Side-chain swaps in a nanobody against a Schaalia histidine phosphatase

The target is a histidine phosphatase from Schaalia, or possibly one domain of it: MAARIGSADIAVHSAARRTTQTFERVRARLAVGQHWADKGLYYADTEDVIALARAFDPGAASALIVGHEPTMSATGHYLAREGDRNLIGWGIPTATAIVLAFDGPWEGLGEEGCRVRDILLNDPAL

The starting nanobody, numbered sequentially along its chain, is: DVQLQASGGGSVQAGGSLRLSCVASQNIIKNYVLGWYRQVPGSQRERVALIIFSNINYAGSVEGRFTISRDNAKNSIYLQMNNLKPEDSAVYYCRADKRYIYWGQGTQVTVSS

Computed backbone of the complex, before any changes:
């Protein structure tokens, strides 16, 4: 994971036990700057997750969000450019990381604004 | 569409306090990401305080001095600003986001030495 992503300047994870454990495993392998747990991610829909990301500090170059299915896959699908959306299929298994890239500021994050850079299936950190 | 009306700005001497208010035209209890930003002429808007679902996040420069809160019954968010410094002088904008980002019109805060 770290070798393919580098670092996360910001990380947010759901307060659920499984997502907290996943985040701790990820943090052991990935340099993480500011991070926090948020109970609201448990109930978040796609719009909520995107609104969270739009509020990230403009100085952050990268971020990690650890949440729940199907919302995380739906968010990735919504953000991905149309040509990349087939990479994010139905029933993405647990322990999957969707890596997206975009050029604009966080507050401009929206529909079809990202390219899918990688999909990390069965990652041991997840 | 959500419209936001900010108020409560003014002039105050260093060490003083102000309370900013922002009233939304629609119900904002639907898990909006809510907050206050500020801008000095010639600079980008900077985050001051955000309510992100169940968490509150402050810029380091204001932590311990400013308190963000909301009143869902009044469709309002507030910023209590204590121990104000000249560096806090700016136009303060409230912000709400879920599907779209909405900004208030701004309210001027001026802190003199």
């Amino acid at each position: 994971m770290a070798a393919r992503i580098g670092s996360a300047d910001i990380a947010v994870h759901s307060a659920a036990r499984r997502t907290t454990q996943t985040f701790e495993r990820v943090r052991a392998r990935l340099a993480v700057g500011q991070h926090w747990a948020d109970k609201g991610l448990y109930y978040a829909d796609t719009e909520d997750v995107i609104a969270l990301a739009r509020a990230f500090d403009p100085g952050a170059a990268s971020a990690l969000i650890v949440g729940h299915e199907p919302t995380m896959s739906a968010t990735g699908h919504y953000l991905a450019r149309e040509g990349d959306r087939n990479l994010i299929g139905w029933g993405i298994p647990t322990a999957t990381a969707i890596v997206l890239a975009f050029d604009g500021p966080w507050e401009g994050l929206g529909e079809e604004g990202c390219r899918v850079r990688d999909i990390l299936l069965n990652d041991p950190a997840l | 569409d959500v419209q936001l009306q900010a108020s409560g700005g003014g002039s105050v001497q260093a060490g003083g306090s102000l309370r900013l208010s922002c009233v939304a035209s629609q119900n904002i209890i639907k898990n909006y990401v809510l907050g206050w930003y500020r801008q000095v002429p010639g600079s980008q808007r900077e985050r001051v305080a955000l309510i992100i679902f169940s968490n509150i996040n402050y810029a380091g420069s204001v932590e311990g001095r400013f308190t963000i809160s909301r009143d869902n019954a009044k469709n309002s968010i507030y910023l209590q600003m204590n121990n104000l410094k000249p560096e806090d002088s700016a136009v303060y904008y409230c912000r709400a986001d879920k599907r779209y980002i909405y900004w208030g019109q701004g309210t001027q805060v001026t802190v003199s030495s």

Every structure and binding effect described here is computed rather than measured.

Design 1. The swap Lys98Ile replaces a lysine in the binder's CDR3 loop that forms salt bridges with target Asp45 and Asp48, lies against Glu47 and makes a backbone hydrogen bond to Arg54. It is predicted to be tolerated, and the starting nanobody remains the running best. Isoleucine makes no lasting contact, which suggests that the lysine's salt bridges contribute little net benefit.

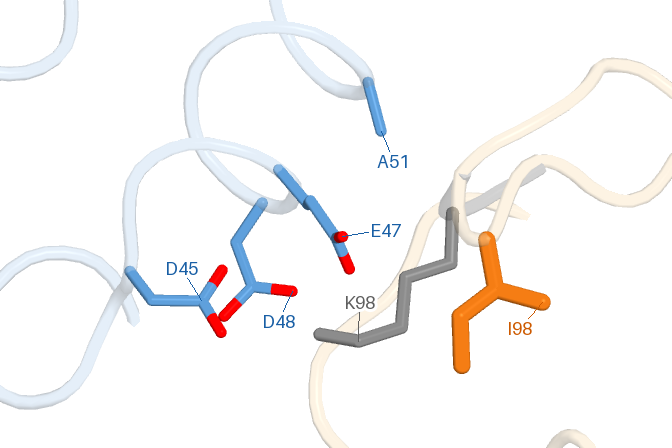
Lys98Ile with target Asp45, Glu47 and Asp48, showing the old side chain in gray, the new one in orange and target residues in blue. Throughout, dashed lines are the polar contacts of just the one model drawn; the text goes by what most predictions agree on, which may be fewer bonds.

Design 2. Ile52Phe changes a CDR2 residue that grazes target Asp38 and Leu52, while Arg99Trp removes a CDR3 salt bridge to target Glu47. The pair is predicted to be damaging and is dropped. No reliable binding pose emerges, so neither the added bulk nor the lost charge can be singled out.

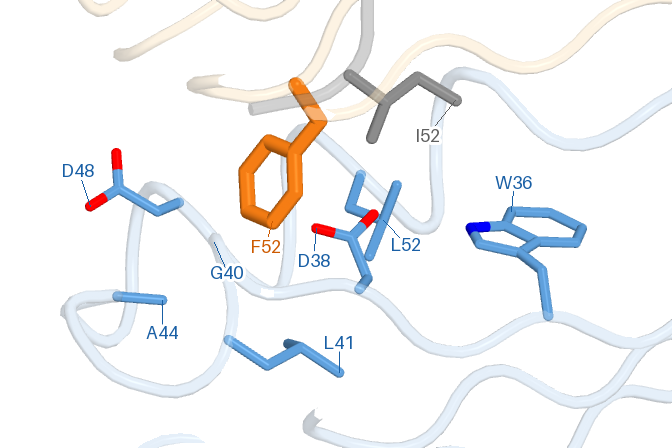
Ile52Phe with target residues including Trp36, Asp38 and Leu52.

Design 3. Phe53Asn replaces a CDR2 ring resting on target Asp38, Gly40, Leu41, Asp48 and Leu52, and Arg99Tyr replaces the partner of target Glu47. Together they are predicted to be severely damaging. The nanobody cannot be placed with confidence, perhaps because it gives up nonpolar packing and a salt bridge at once.

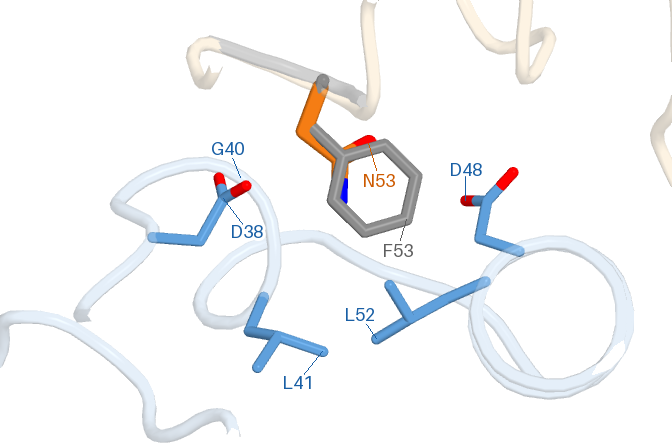
Phe53Asn, laid onto the earlier pose, with target Asp38, Gly40, Leu41, Asp48 and Leu52.

Design 4. Asn57Gln lengthens a CDR2 side chain that has no stable contact with the target. This is predicted to be advantageous and becomes the running best. Glutamine lies against target Trp36, probably thanks to its extra methylene. Elsewhere, binder Arg47 meets target Asp57, and binder Arg95 gains a salt bridge to target Glu107.

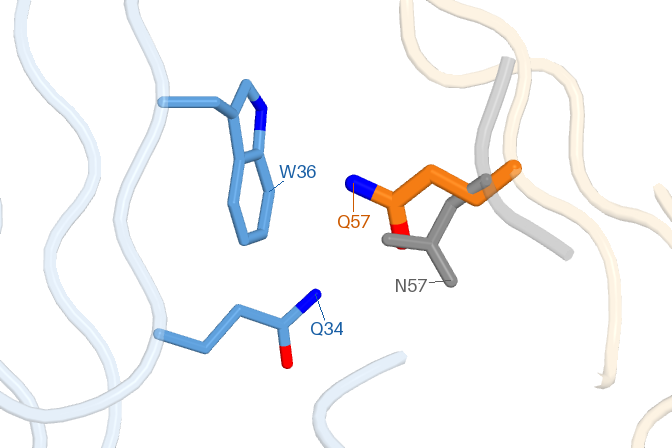
Asn57Gln with target Gln34 and Trp36.

Design 5. Asp97Tyr and Ile101His both alter CDR3, where the aspartate touches target Ala51 and pairs with Arg54, and the isoleucine leans on target Arg54 and Glu107. The design is predicted to be highly damaging. Its pose is uncertain, though losing the negative charge beside target Arg54 is a plausible cause.

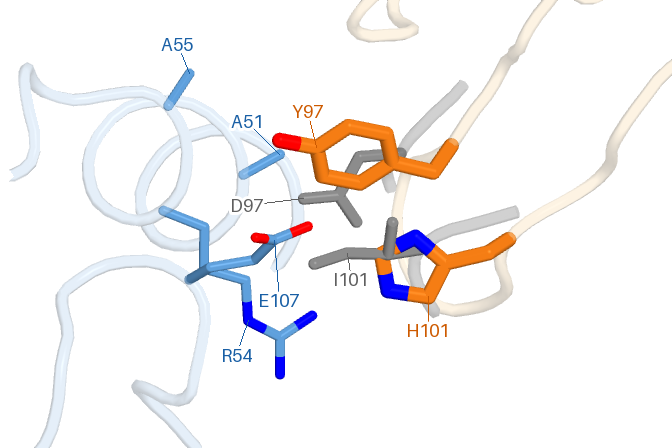
Asp97Tyr and Ile101His with target Ala51, Arg54, Ala55 and Glu107.

Design 6. Val33Ile enlarges a CDR1 residue that sits against Ala51 in a target helix. The swap is predicted to be tolerated but is not carried forward. Isoleucine also reaches target Leu52, while binder Arg95 loses its salt bridge to target Glu107, so the effects may cancel.

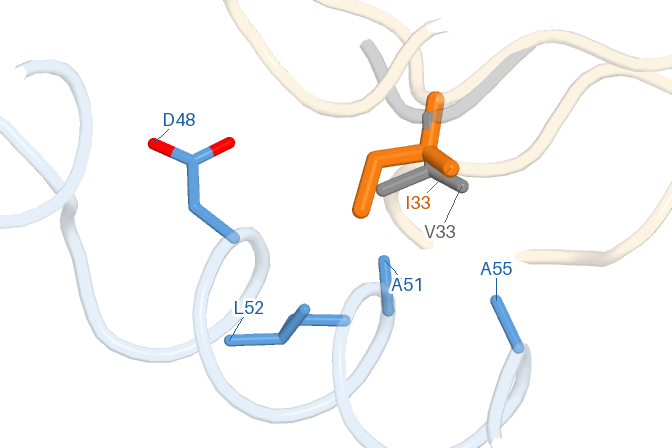
Val33Ile with target Asp48, Ala51, Leu52 and Ala55.

Design 7. Ile52Leu and Asn55Thr change CDR2 residues that, in the running best, touch target Leu52 and Trp36 respectively. The combination is predicted to be advantageous, and both swaps are kept. The new leucine spans both of those target residues. Threonine stays on target Trp36 and hydrogen-bonds to Asp38 and the Ala37 backbone. Binder Ser54 gains a bond to the backbone of target Lys39, although binder Lys98 leaves target Glu47. A closer fit along the target strand may explain the gain, which belongs to the swaps jointly.

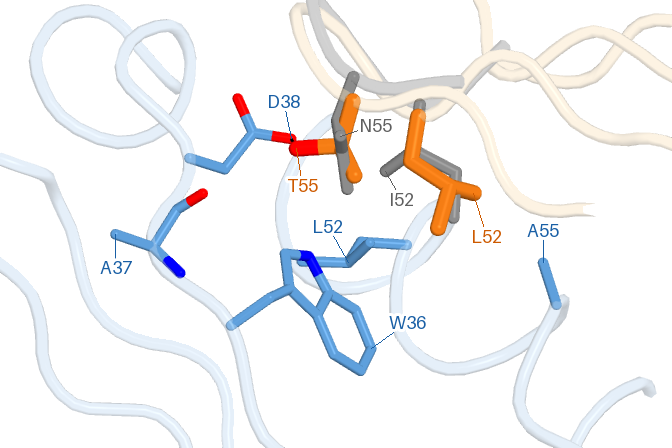
Ile52Leu and Asn55Thr with target Trp36, Ala37, Asp38 and Leu52.

Design 8. Tyr100Trp enlarges a CDR3 ring that only brushes target Arg54. It is predicted to be neutral, and the running best stands. Tryptophan makes equally little contact, so its extra surface probably goes unused.

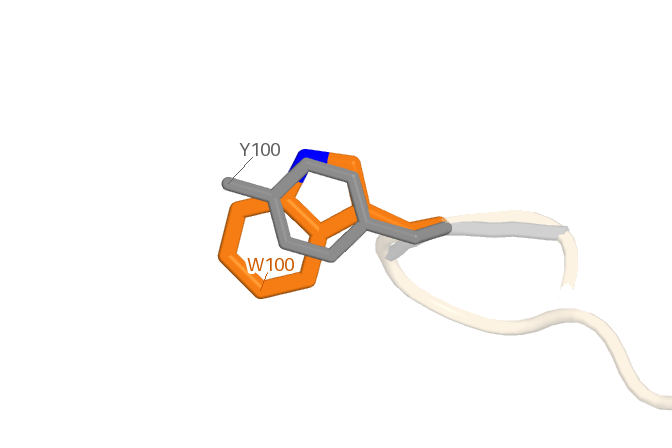
Tyr100Trp, with no target residue close enough to be drawn.

Design 9. Leu52Ile reverts the binder residue touching target Trp36 and Leu52, and Asp97Pro replaces the partner of target Arg54. This design is predicted to be severely damaging. No dependable pose is found. Proline is the likelier culprit, since it removes a charge and constrains the backbone, whereas earlier designs accommodate the isoleucine.

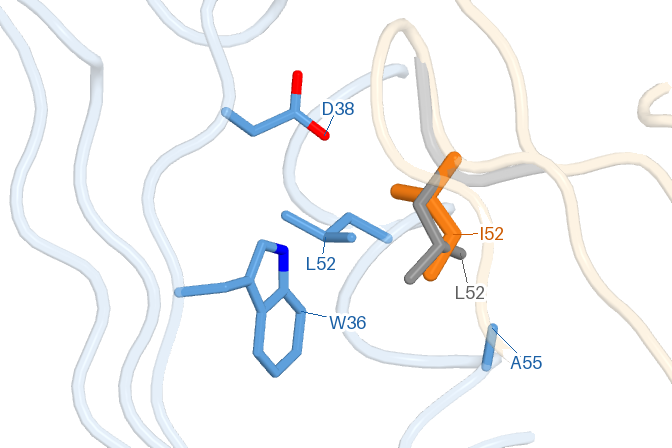
Leu52Ile, laid onto the earlier pose, with target Trp36, Asp38, Leu52 and Ala55.

Design 10. Ile28Thr alters a CDR1 residue with no persistent contact, and Phe53Leu replaces the ring lying on target Asp38, Gly40, Asp48 and Leu52. Predicted to be advantageous, this design becomes the running best. Threonine stays out of the interface. Leucine fits against target Gly40, Leu41, Asp48 and Leu52, and its backbone hydrogen-bonds to Asp38. Binder Ser54 adds contact with target Lys39 and a bond to the Gly40 backbone, and binder Lys98 returns to target Glu47. The smaller leucine may let CDR2 settle closer, though neither swap is tested alone.

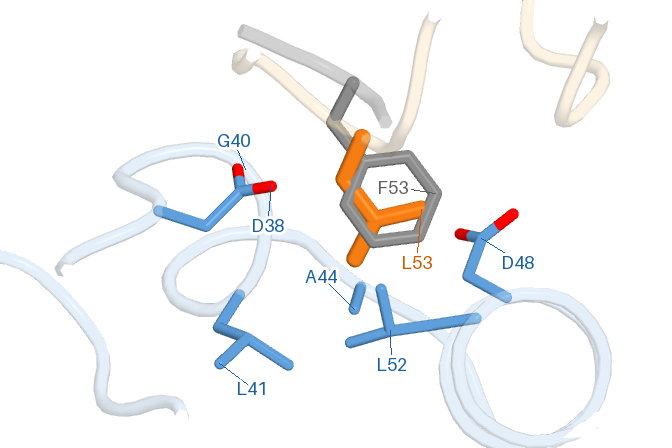
Phe53Leu with target Asp38, Gly40, Leu41, Asp48 and Leu52.

Design 11. Leu53Phe restores the ring at the patch around target Leu41, while Thr55Asp replaces a residue that touches target Trp36 and hydrogen-bonds to Asp38. The result is predicted to be damaging. Phenylalanine makes broad contact, but aspartate loses the bond to target Asp38, and binder Ser54 loses its bond to target Gly40. Placing one carboxylate near another may unsettle the loop.

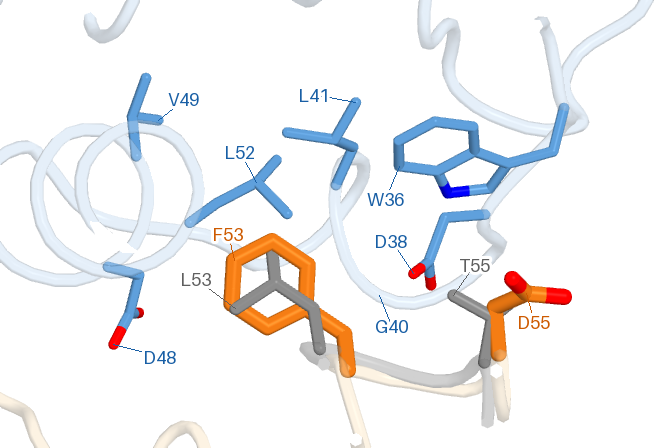
Leu53Phe and Thr55Asp with target residues including Trp36, Asp38, Gly40 and Leu41.

Design 12. Leu52Lys and Leu53Met replace the two binder leucines that cover target Trp36, Leu41, Leu52 and their neighbors. The swaps are predicted to be strongly damaging. There is no trustworthy pose to inspect, but pressing a charged lysine against nonpolar side chains is likely to be costly.

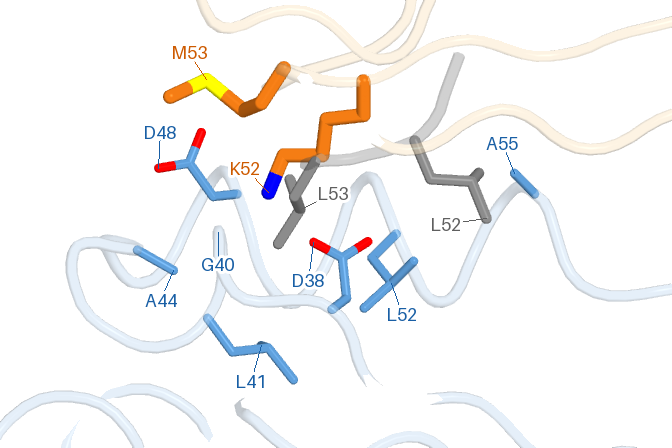
Leu52Lys and Leu53Met, laid onto the earlier pose, with target residues including Asp38, Leu41 and Leu52.

Design 13. Val33Leu and Asp97Val change two residues that touch target Ala51, the aspartate also pairing with target Arg54. Their joint effect is predicted to be severely damaging. The binding pose is unresolved, and the missing salt bridge is one possible reason.

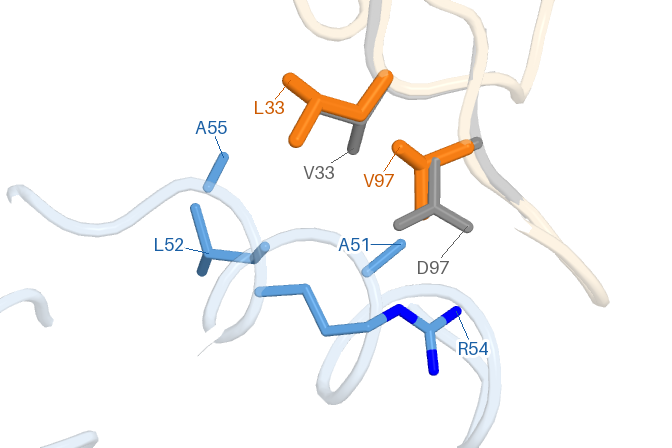
Val33Leu and Asp97Val, laid onto the earlier pose, with target Ala51, Leu52, Arg54 and Ala55.

Design 14. Gln57Asn shortens the residue on target Trp36, and Lys98Asp reverses the charge facing target Asp45, Glu47 and Asp48. This is predicted to be highly damaging. Asparagine merely skims target Gln34, aspartate holds no contact, and binder Leu53 loses its backbone bond to target Asp38. Since an uncharged residue at binder position 98 is tolerated in design 1, repulsion by the acidic patch may be compounding the shorter reach.

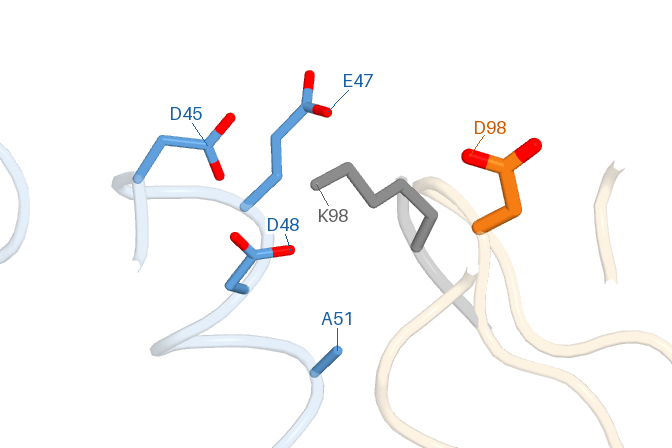
Lys98Asp with target Asp45, Glu47, Asp48 and Ala51.

Design 15. Arg99Tyr replaces a residue with a salt bridge to target Glu47 and a backbone bond to Arg54, while Ile101Glu replaces one resting on target Arg54 and Glu107. The pair is predicted to be damaging. Tyrosine still touches target Glu47 but makes neither bond, and glutamate sits close to the like charge of target Glu107. Both changes probably worsen the electrostatic match.

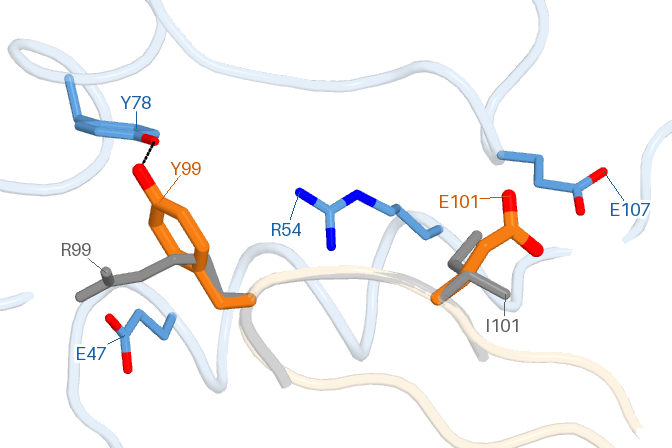
Arg99Tyr and Ile101Glu with target Glu47, Arg54, Tyr78 and Glu107.

Design 16. Asp97Val alone replaces the residue that touches target Ala51 and pairs with Arg54. It is predicted to be severely damaging. Valine touches both but cannot form the salt bridge, and binder Lys98 loses its contacts with target Asp45 and Glu47. The aspartate therefore seems to anchor CDR3, and its loss could suffice to explain designs 5, 9 and 13.

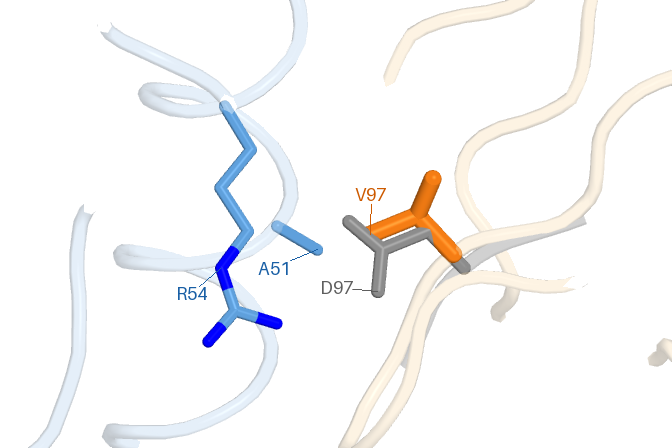
Asp97Val with target Ala51 and Arg54.

Design 17. Leu53Arg puts a charge where leucine meets target Gly40, Leu41, Asp48 and Leu52, and Tyr100Glu alters the ring that grazes target Arg54. The design is predicted to be damaging. Arginine gains a salt bridge to target Asp48 but leaves Leu41 and Leu52, binder Ser54 no longer rests against target Lys39, and glutamate stays peripheral. The new ion pair apparently fails to repay the lost packing.

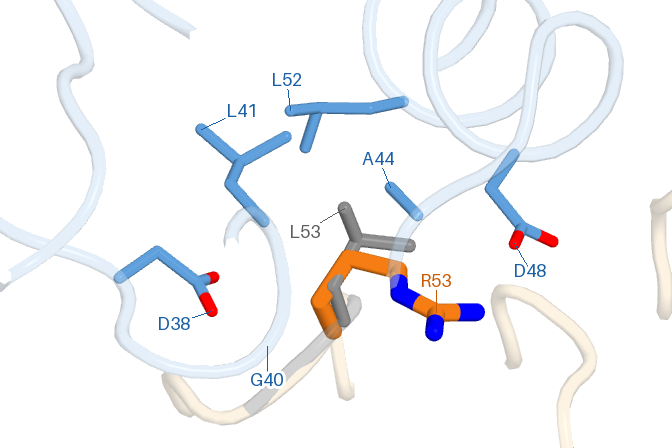
Leu53Arg with target Asp38, Gly40, Leu41, Asp48 and Leu52.

Design 18. Ser54Glu replaces a CDR2 residue hydrogen-bonded to target Asp38 and the backbones of Lys39 and Gly40, and Asp97Val removes the partner of target Arg54. Together they are predicted to be strongly damaging. Of serine's hydrogen bonds, glutamate keeps only the one from its own backbone to target Asp38. Valine touches only target Ala51, and binder Lys98 again loses target Asp45 and Glu47. Because Asp97Val is so costly alone, the effect of Ser54Glu remains unclear.

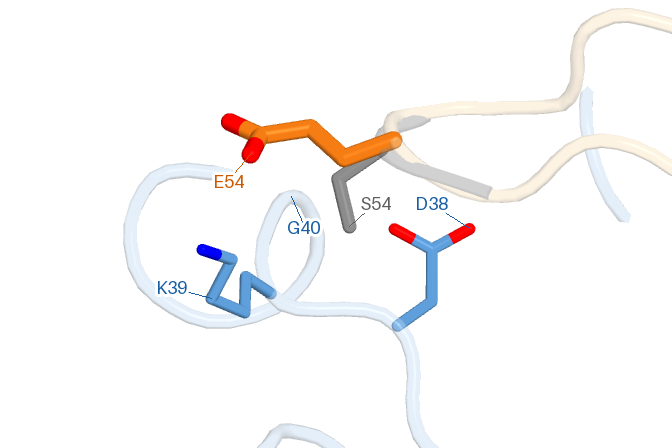
Ser54Glu with target Asp38, Lys39 and Gly40.

Design 19. Tyr100Ser removes the ring that brushes target Arg54. The swap is predicted to be tolerated, leaving the running best unchanged. Serine hardly meets the target either, although binder Arg99 loses its backbone bond to target Arg54. Side-chain size seems to matter little here.

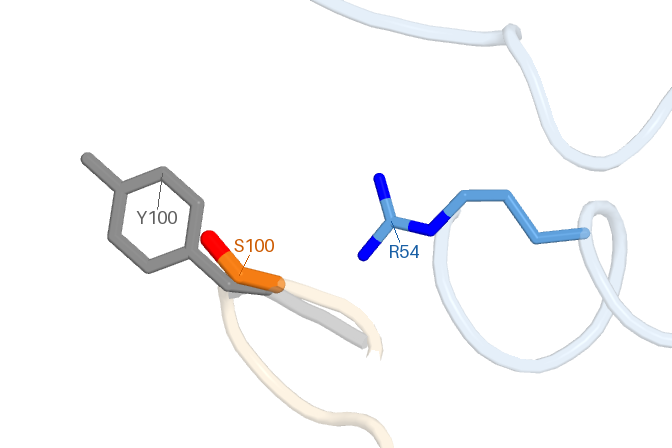
Tyr100Ser with target Arg54.

The overall best is design 10, which carries Ile28Thr, Ile52Leu, Phe53Leu, Asn55Thr and Asn57Gln. It is predicted to be far better than the starting nanobody, with a confidently modelled interface.

Its sequence is: DVQLQASGGGSVQAGGSLRLSCVASQNTIKNYVLGWYRQVPGSQRERVALILLSTIQYAGSVEGRFTISRDNAKNSIYLQMNNLKPEDSAVYYCRADKRYIYWGQGTQVTVSS

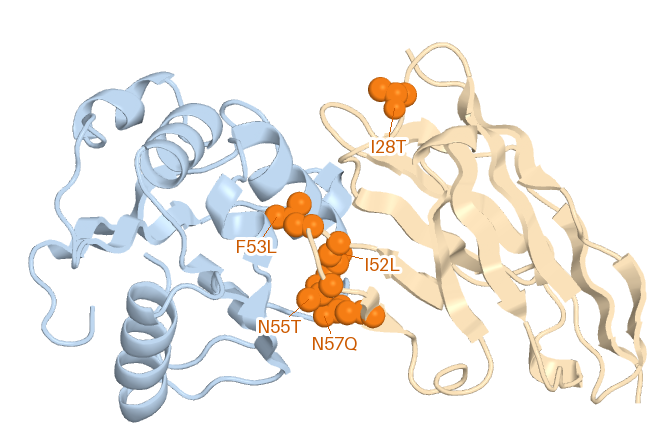
The final complex, with the target in pale blue, the binder in pale orange and side chains that differ from the start as orange spheres.

The predictions favor a binder whose CDR2 combines nonpolar packing with short polar side chains. Leucines at binder positions 52 and 53 cover target Trp36, Leu41 and Leu52. Binder Ser54 and Thr55 supply hydrogen bonds around target Asp38, and binder Gln57 is long enough to reach target Trp36. In CDR1, valine or isoleucine at position 33 suits target Ala51.

In CDR3, the clearest predicted preference is for Asp97 opposite target Arg54. Binder Lys98 and Arg99 complement the acidic patch around target Glu47, though isoleucine can stand in for the lysine. Binder Ile101 gives an uncharged contact beside target Glu107, and position 100 accepts large or small residues. Above all, the predictions argue against replacing binder Asp97. On the weaker evidence of paired swaps, they also discourage positive charges at binder positions 52 and 53, a small polar residue at 53, aromatic rings at 99, and acidic side chains at 55, 98 and 101, where the target already presents a negative charge.